# Mutating a minibinder against a thioesterase domain-containing protein

The target is a thioesterase domain-containing protein from Streptomyces albicerus.

Target sequence, possibly a single domain: MLKIQPEGPFHLIGWSYGGTVVQAVAEALDRRGHEIAFVAILDSQPGGHGFTEIHAGKTLSDYRAELEEFFGQYIGTDNRQDFLDAMARVLANNTTLMMAFESPVYRGDVLFFSATLQDQSYAHLWRPYVLGSIEVHDVRATHHEMNMPAAVAEVMQVINRKLAELAE

Starting binder: SLNPLRIIAFGFVLIRNGDRVLLSIVGVEDEDGNIYRYDVVIDSDGIRAIIYNFNSGEETVIEFDRDDFPDDSEFEIAFSALFRALEQ

Here is the predicted structure of the unmutated complex.
């Protein structure tokens, strides 16, 4: 009598801590019997051991320096220090939450988008948390640039190609 | 043109469930230290960006016309609507 619309298929895309979240969401949805069409992770790290090894020991000063390096040219001179301090506290809090979170083991496949304009690479950290394939695609961006229109356009070109393949 | 807080976003999540799309981004901060969540929703009611100010509790809704995105997939529409909302 009630029409129950089927859930899914689900398409999940996440950048930074959002990538850690969507992999966990994908595992939970899959465990509940939902269909996952794809999972795309944009330069994110898994929670737990791997995340802690990279981020352990960072102080508010370290986060502030990172924010100033990547975003300092966009910040005015008035209230600059208070602004940087506030943003550093948000970043540190989110990082602390991710250190406490243990990423689950997802049995499906993952598309991983790697930011190549930086020294670090994170795709290999996902191996213990993904039983399916991890298909890596390079994006000409830094981690913090992954949310910018140019990087998103590169990601969407790959995703649109994958969507076309799935519809065949 | 000087909207650096849209660059300092700490992550986004996009979830498509059938014909419905949600794109959510948190950690966008303006010059006054306000922290926002931007949600873009695409469903049978249309395309809208919802801007939630954590400091004040205020919520702003921006509606978009699908005809403004004639060649875009729903994923591309979601990001385009987000970028336009961030420019507000």
């Amino acid at each position: 009598m009630l029409k129950i619309q089927p859930e899914g298929p689900f398409h999940l895309i996440g950048w930074s801590y959002g990538g850690t979240v969507v992999q966990a969401v994908a595992e939970a949805l899959d465990r509940r019997g939902h269909e996952i069409a794809f999972v795309a992770i944009l330069d994110s790290q898994p929670g737990g051991h791997g995340f802690t090894e990279i981020h352990a020991g960072k102080t508010l000063s370290d986060y502030r320096a990172e924010l100033e390096e990547f975003f300092g040219q966009y910040i005015g001179t008035d209230n600059r220090q208070d602004f940087l301090d506030a943003m550093a506290r948000v970043l540190a809090n989110n990082t602390t939450l991710m250190m406490a979170f243990e990423s689950p083991v997802y049995r499906g496949d993952v598309l991983f988008f790697s930011a190549t304009l930086q020294d670090q690479s994170y795709a290999h950290l996902w191996r213990p948390y993904v039983l399916g394939s991890i298909e890596v695609h390079d994006v000409r961006a830094t981690h913090h640039e992954m949310n910018m229109p140019a990087a998103v356009a590169e990601v969407m070109q790959v995703i649109n190609r994958k969507l076309a393949e799935l519809a065949e | 043109s000087l909207n650096p807080l849209r660059i300092i976003a700490f992550g986004f999540v996009l979830i498509r469930n059938g014909d419905r799309v949600l794109l959510s981004i948190v950690g966008v901060e303006d010059e006054d230290g306000n922290i926002y969540r931007y949600d873009v929703v695409i469903d049978s009611d249309g395309i809208r960006a919802i801007i939630y100010n954590f400091n004040s509790g205020e919520e702003t809704v921006i509606e978009f016309d699908r005809d403004d995105f004639p060649d875009d997939s729903e994923f591309e529409i979601a990001f385009s609507a987000l970028f336009r909302a961030l420019e507000q």

All structures and binding outcomes here are computed predictions, and none has been measured.

## 1. F10->W, G11->Y, F12->S

In the starting binder, our first baseline, F10 touches target Y17, M87, V90 and L91, G11 grazes target W15, and F12 pairs backbones with that tryptophan. Do these mutations tighten or loosen binding?

They loosen it greatly, by prediction, and no reliable pose emerges. Larger rings may crowd the site, while serine probably gives up packing.

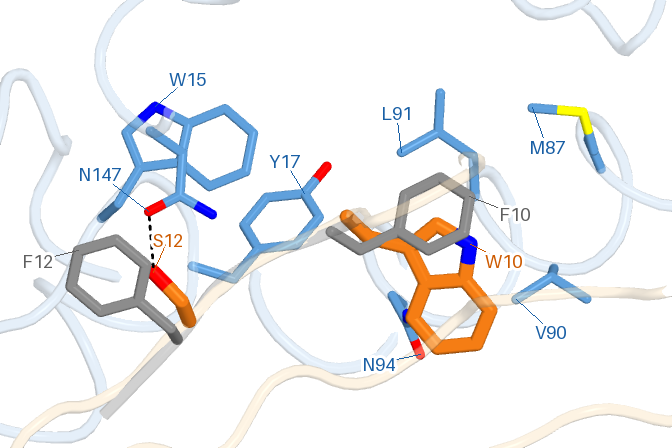
F10->W and F12->S near target W15, Y17 and M87, with old side chains gray, new ones orange and target residues blue. Dashes in these pictures mark polar contacts in a single prediction; only those that persist from model to model count as bonds in the text.

## 2. L5->P, F54->Y, F83->Y

Binder loop residues L5 and F54 lack steady contacts, while helix residue F83 rests on target P149 and V152. Should we worry about changing them?

No, predicted binding improves, and this mutant becomes the baseline. Y83 keeps target P149 and hydrogen-bonds to the backbone of target N147. Its hydroxyl is the likeliest contributor, since P5 and Y54 gain no contacts, but the mutations are not tested separately.

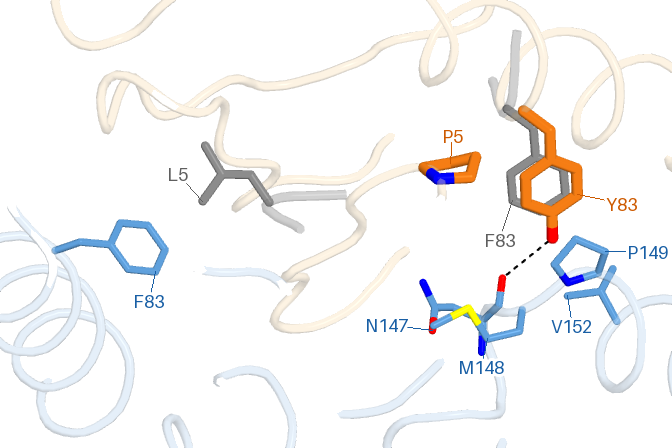
F83->Y and L5->P, with target F83, N147, P149 and V152.

## 3. F75->I, F79->Q

On the binder helix, F75 nestles among target H11, F38, M156, I159 and L163, and F79 meets target V152. Does this mutant bind more tightly than the baseline?

No, it is predicted to bind far less tightly. I75 only brushes target M156, Q79 has no steady partner, and binder Y83 loses its hydrogen bond. This largely hydrophobic patch seems to need large nonpolar rings.

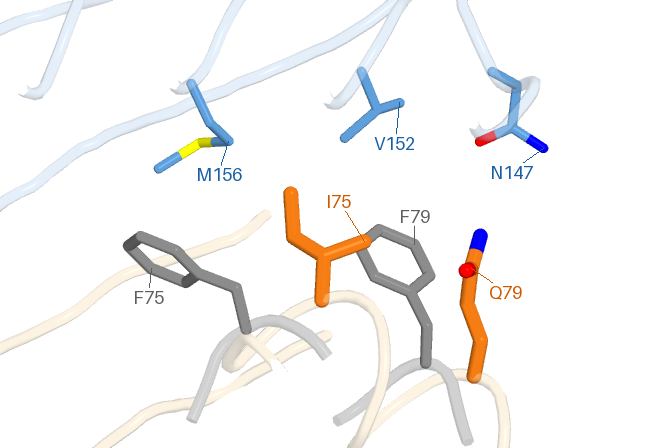
F75->I and F79->Q, with target N147, V152 and M156.

## 4. L2->N, I15->V, R16->Y

Binder loop residue L2 grazes target Y74. On the first strand, I15 touches target L12 and R16 pairs backbones with target H11. Is binding tightened or loosened?

Loosened sharply, by the look of the prediction, which finds no dependable pose. Valine may underfill its site, or tyrosine may fit poorly beside the paired strands.

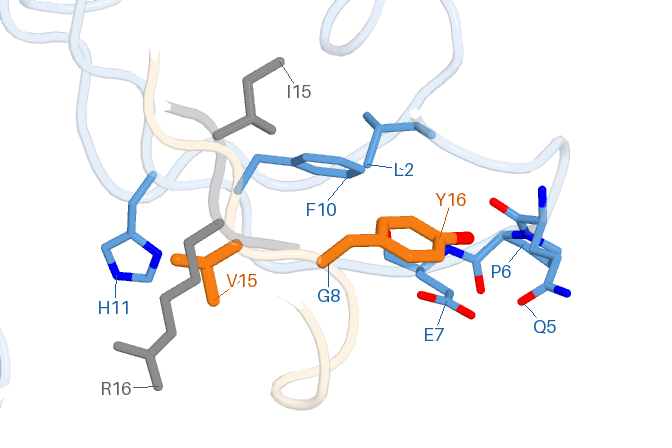
I15->V and R16->Y near target F10 and H11.

## 5. F10->Y, E76->S

Binder F10 lies against target Y17, L67, M87, V90 and L91, and helix residue E76 hydrogen-bonds to target N160. Is there reason to fear for binding?

Yes, it is predicted to worsen greatly, leaving the pose uncertain. Burying a hydroxyl among nonpolar groups could be costly, and serine may be too short to reach target N160.

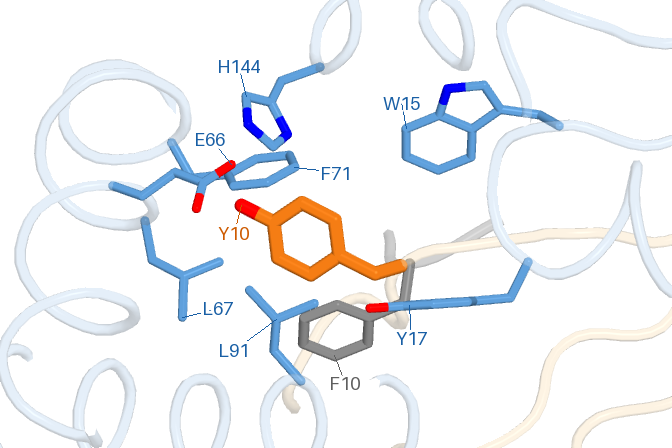
F10->Y among target Y17, L67 and L91.

## 6. I8->V, F10->K

Binder loop residue I8 contacts target F71 and F83, while F10 occupies the hydrophobic site beside target Y17. Does this mutant hold more tightly than the baseline?

Yes, more tightly in the prediction, and both mutations carry forward. V8 has no lasting contact. K10 keeps target Y17 and a backbone hydrogen bond to target S16, but sheds the other packing. The pose shifts, bringing binder E76 against target M156. The contacts alone do not explain the gain, though a looser loop might let the rest settle better.

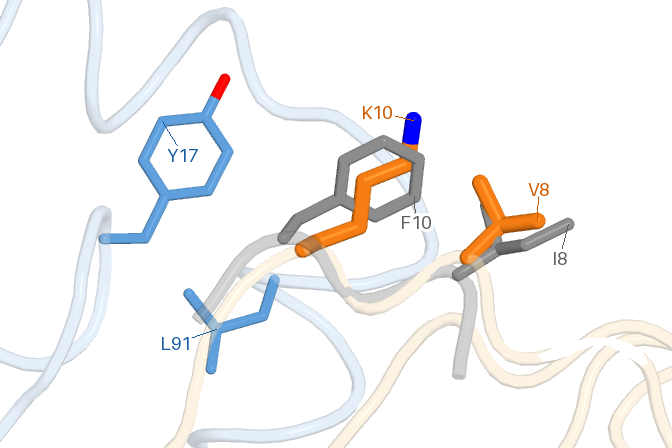
F10->K and I8->V, with target Y17 and L91.

## 7. R37->A, Y83->F

Binder R37, on the third strand, has no steady partner, while Y83 hydrogen-bonds to target N147. Do these mutations tighten or loosen binding?

They loosen modelled binding considerably. In a shifted pose, binder F83 touches target N147, P149 and V152 without the hydrogen bond. This fits a useful role for the hydroxyl, although removing the arginine may also matter.

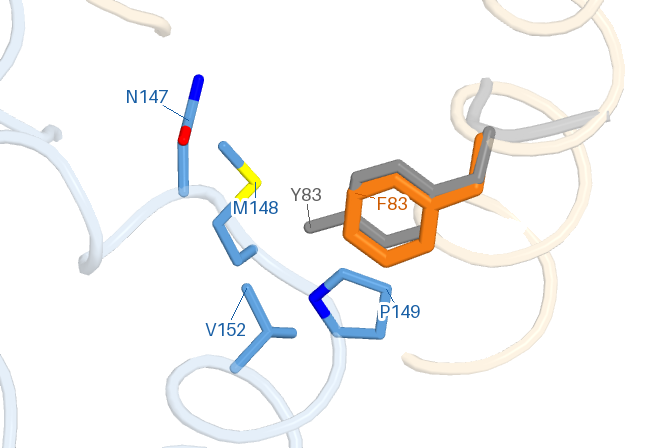
Y83->F beside target N147, P149 and V152.

## 8. G11->S, I25->E

Binder G11 skims target W15 and S16, and I25, on the second strand, makes no stable contact. Should we worry that these mutations will wreck binding?

No, they are expected to enhance it, giving a new baseline. The pose adjusts: S11 meets target Y17, E25 hydrogen-bonds to target N147, and binder K10 reaches target W15. Serine plausibly adds contact without crowding, and a carboxylate suits an asparagine's amide, so either mutation could help.

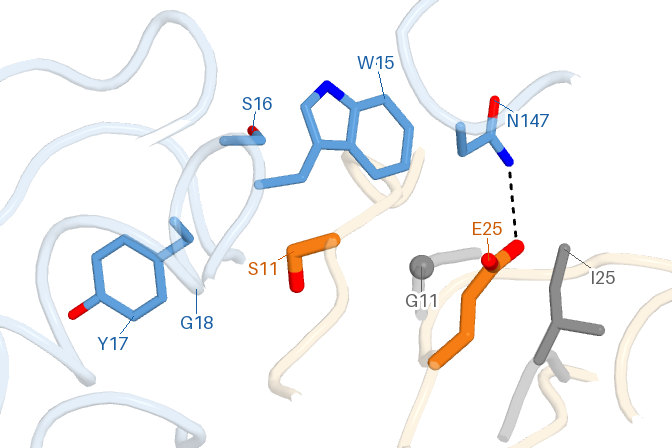
G11->S and I25->E, with target W15, Y17 and N147.

## 9. I15->V, F79->Y

Binder I15 now contacts target L12 and F71, and F79 rests on target V152. Does this mutant bind more tightly than the baseline?

No, far less tightly by prediction, with no trustworthy pose. Both changes look conservative, but losing a methyl group or adding a hydroxyl could spoil a close hydrophobic fit.

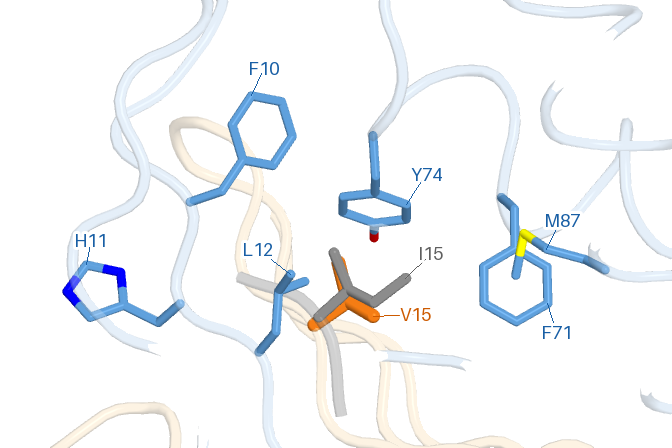
I15->V near target L12 and F71.

## 10. R20->M, F79->Y

Binder R20, on the second strand, hydrogen-bonds to target Q5 and the Q73 backbone and leans on target Y74. Binder F79 touches target V152. Is binding tightened or loosened?

Much loosened, the model suggests, and the pose is unresolved. Methionine cannot replace arginine's hydrogen bonds. F79->Y also recurs from mutant 9, which casts suspicion on it without isolating it.

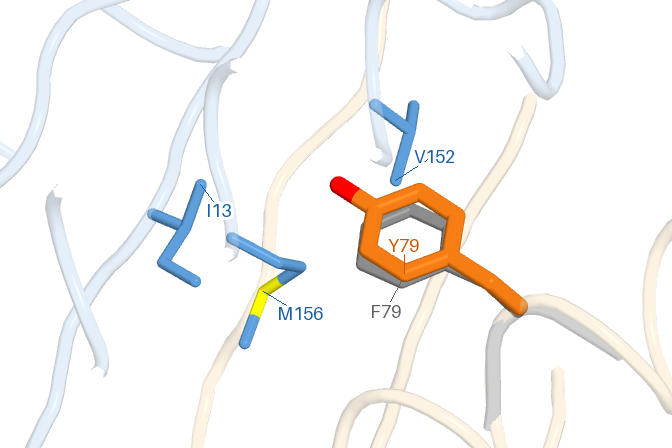
F79->Y near target I13, V152 and M156.

## 11. L14->N, F75->L, Y83->F

Binder L14 pairs backbones and packs with target I13, F75 fills the patch around target M156, and Y83 bonds to target N147. Are these mutations cause for concern?

Yes, predicted binding falls steeply, and no convincing pose remains. A polar strand residue, a smaller helix anchor and a missing hydroxyl could each contribute.

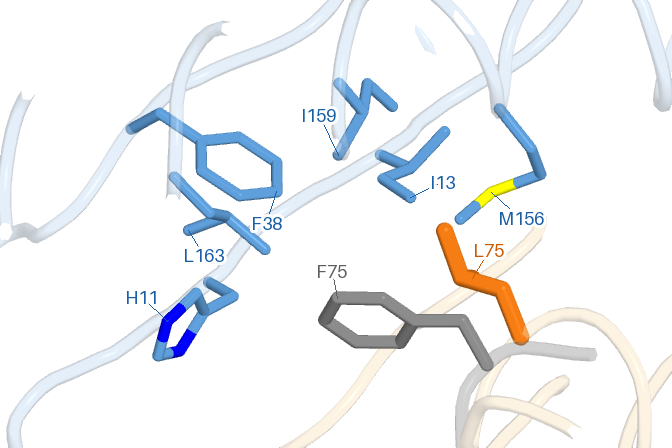
F75->L among target H11, F38, M156, I159 and L163.

## 12. R16->I, I50->M, F75->K

Binder R16 pairs with target H11, fourth-strand I50 touches target F70, and F75 sits in its hydrophobic patch. Does this mutant grip more tightly than the baseline?

No, its computed binding is far weaker. I16 preserves the pairing, but M50 loses target F70, and K75 retains only target M156. The pose moves, and despite some new contacts, binder G18 loses its backbone bond to target P9. Placing a charge in the hydrophobic patch is a likely cost.

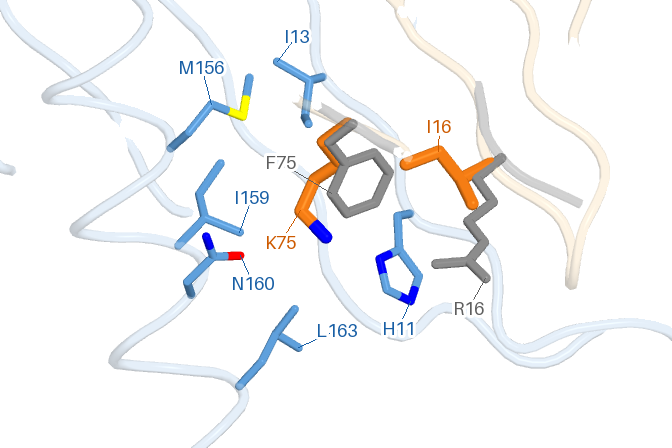
F75->K and R16->I, with target H11, M156 and I159.

## 13. R20->H, V26->K

Binder R20 links target Q5, Q73 and Y74, while V26, on the same strand, has no regular partner. Do the mutations tighten or loosen binding?

They loosen it greatly in the model. Neither new residue engages the target, and the shifted pose lacks the bond from binder G18 to target P9. Histidine probably cannot match arginine's reach.

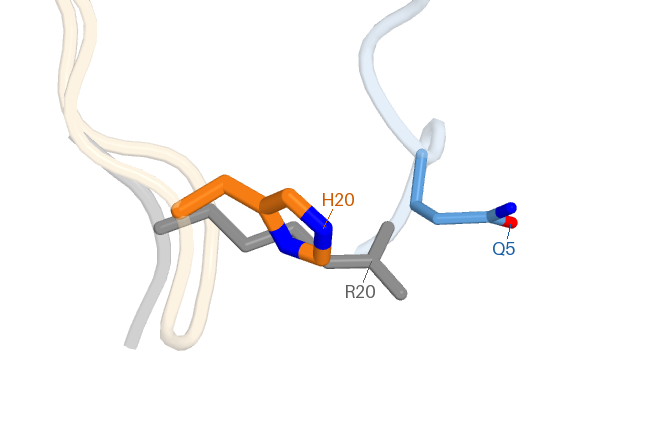
R20->H near target Q5.

## 14. N17->P, V26->D, E74->D

Binder N17 hydrogen-bonds to the backbones of target G8 and Y74 and touches target F10. Binder V26 and helix residue E74 lack steady contacts. Should we be worried?

Yes, binding is predicted to suffer badly, with no clear pose. Proline lacks both the side-chain amide and a backbone NH, so it may disrupt the end of the first strand.

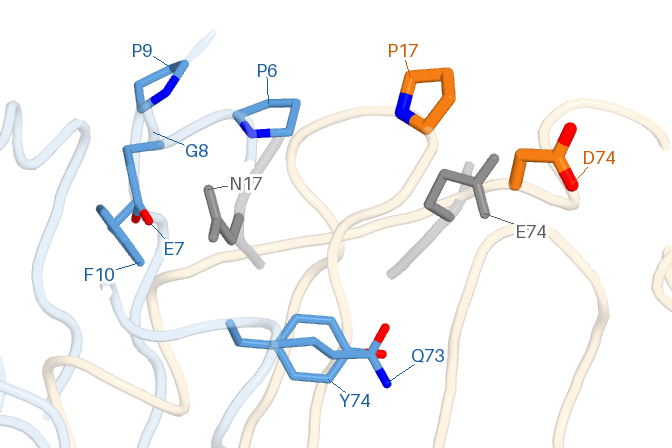
N17->P and E74->D, with target G8, F10 and Y74.

## 15. I7->A, F79->M

Binder loop residue I7 makes no persistent contact, while F79 covers target V152. Is this mutant a tighter binder than the baseline?

No, it is predicted to be much weaker. In an altered pose, A7 only grazes target V90, M79 only brushes target N147, and binder G18 loses its backbone bond. Hydrophobicity alone may be insufficient at position 79 without the ring's shape.

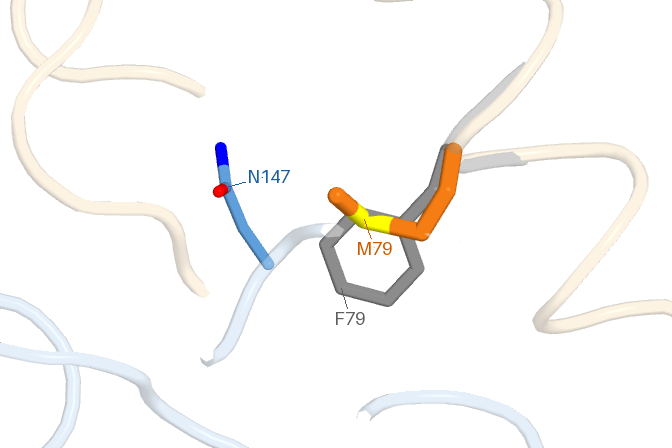
F79->M near target N147.

## 16. I15->E, I35->W

Binder I15 lies against target L12 and F71, and third-strand I35 has no steady partner. Is binding tightened or loosened?

Loosened severely, by prediction, and the binder finds no reliable placement. Burying a carboxylate against nonpolar side chains is the likely problem, though the bulky tryptophan could also disturb the fold.

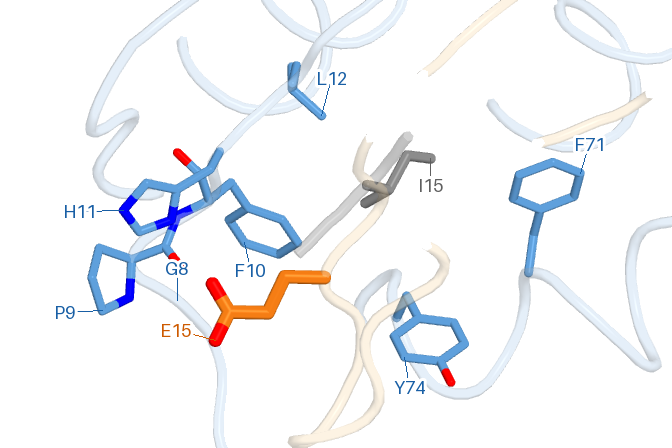
I15->E near target L12, F71 and Y74.

## 17. K10->F, S11->G, Y83->F

Binder K10 touches target W15, S11 meets target Y17, and Y83 bonds to target N147. Should restoring their starting residues worry us?

Yes, predicted binding worsens, though less drastically than in the other losses. The pose shifts and binder F10 regains target M87 and V90, but G11 makes little contact and F83 lacks the hydrogen bond. The recovered hydrophobic packing apparently fails to compensate.

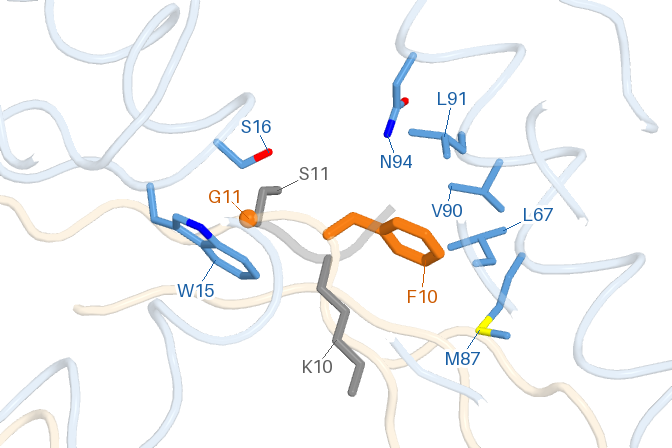
K10->F and S11->G, with target W15, S16, M87 and V90.

## 18. S1->R, V21->A

The binder's terminal S1 has no stable contact, and second-strand V21 just skims target Y74. Does this mutant bind more tightly than the baseline?

No, far less tightly in the prediction, with no settled pose. These sparse contacts do not explain the loss.

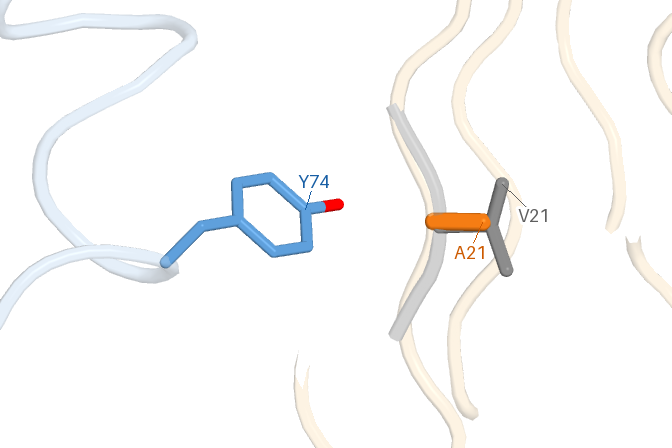
V21->A near target Y74.

## What this target wants from a binder

The best design is mutant 8, predicted to bind far better than the start. It carries L5->P, I8->V, F10->K, G11->S, I25->E, F54->Y and F83->Y.

Final binder: SLNPPRIVAKSFVLIRNGDRVLLSEVGVEDEDGNIYRYDVVIDSDGIRAIIYNYNSGEETVIEFDRDDFPDDSEFEIAFSALYRALEQ

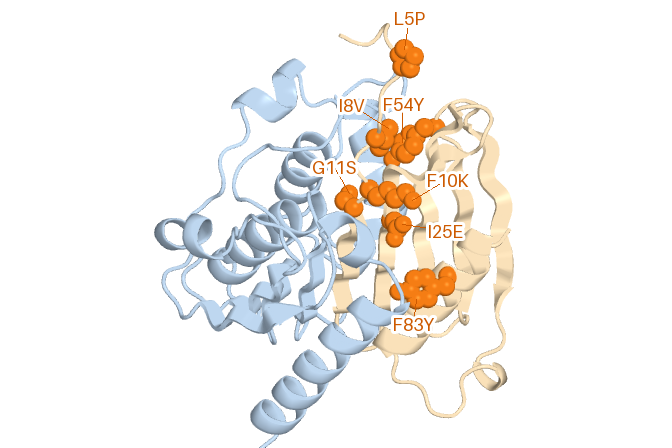
The final complex, with the target pale blue, the binder pale orange and side chains that differ from the start as orange spheres.

The predictions favor a binder strand whose F12, L14 and R16 pair backbones with target W15, I13 and H11, extended by a bond from binder G18 to target P9. Between them, nonpolar binder V13 covers target V21 and V22, and I15 covers target L12 and F71. On the binder helix, they favor phenylalanines at 75 and 79, facing the hydrophobic surface around target M156 and V152.

Around this core, they favor hydrogen-bonding side chains: binder N17 and R20 near target Y74, and E25 and Y83 at target N147. Binder R37 also forms a salt bridge with target E66 in the final model. Lysine at binder position 10 and a small serine at 11 appear to suit the site around target W15 and Y17.

The predictions argue against larger rings at binder positions 10 and 11, shorter or charged residues at 15, proline at 17, and replacing R20, F75, F79 or Y83. Because every mutant combines mutations, each of these preferences remains an inference.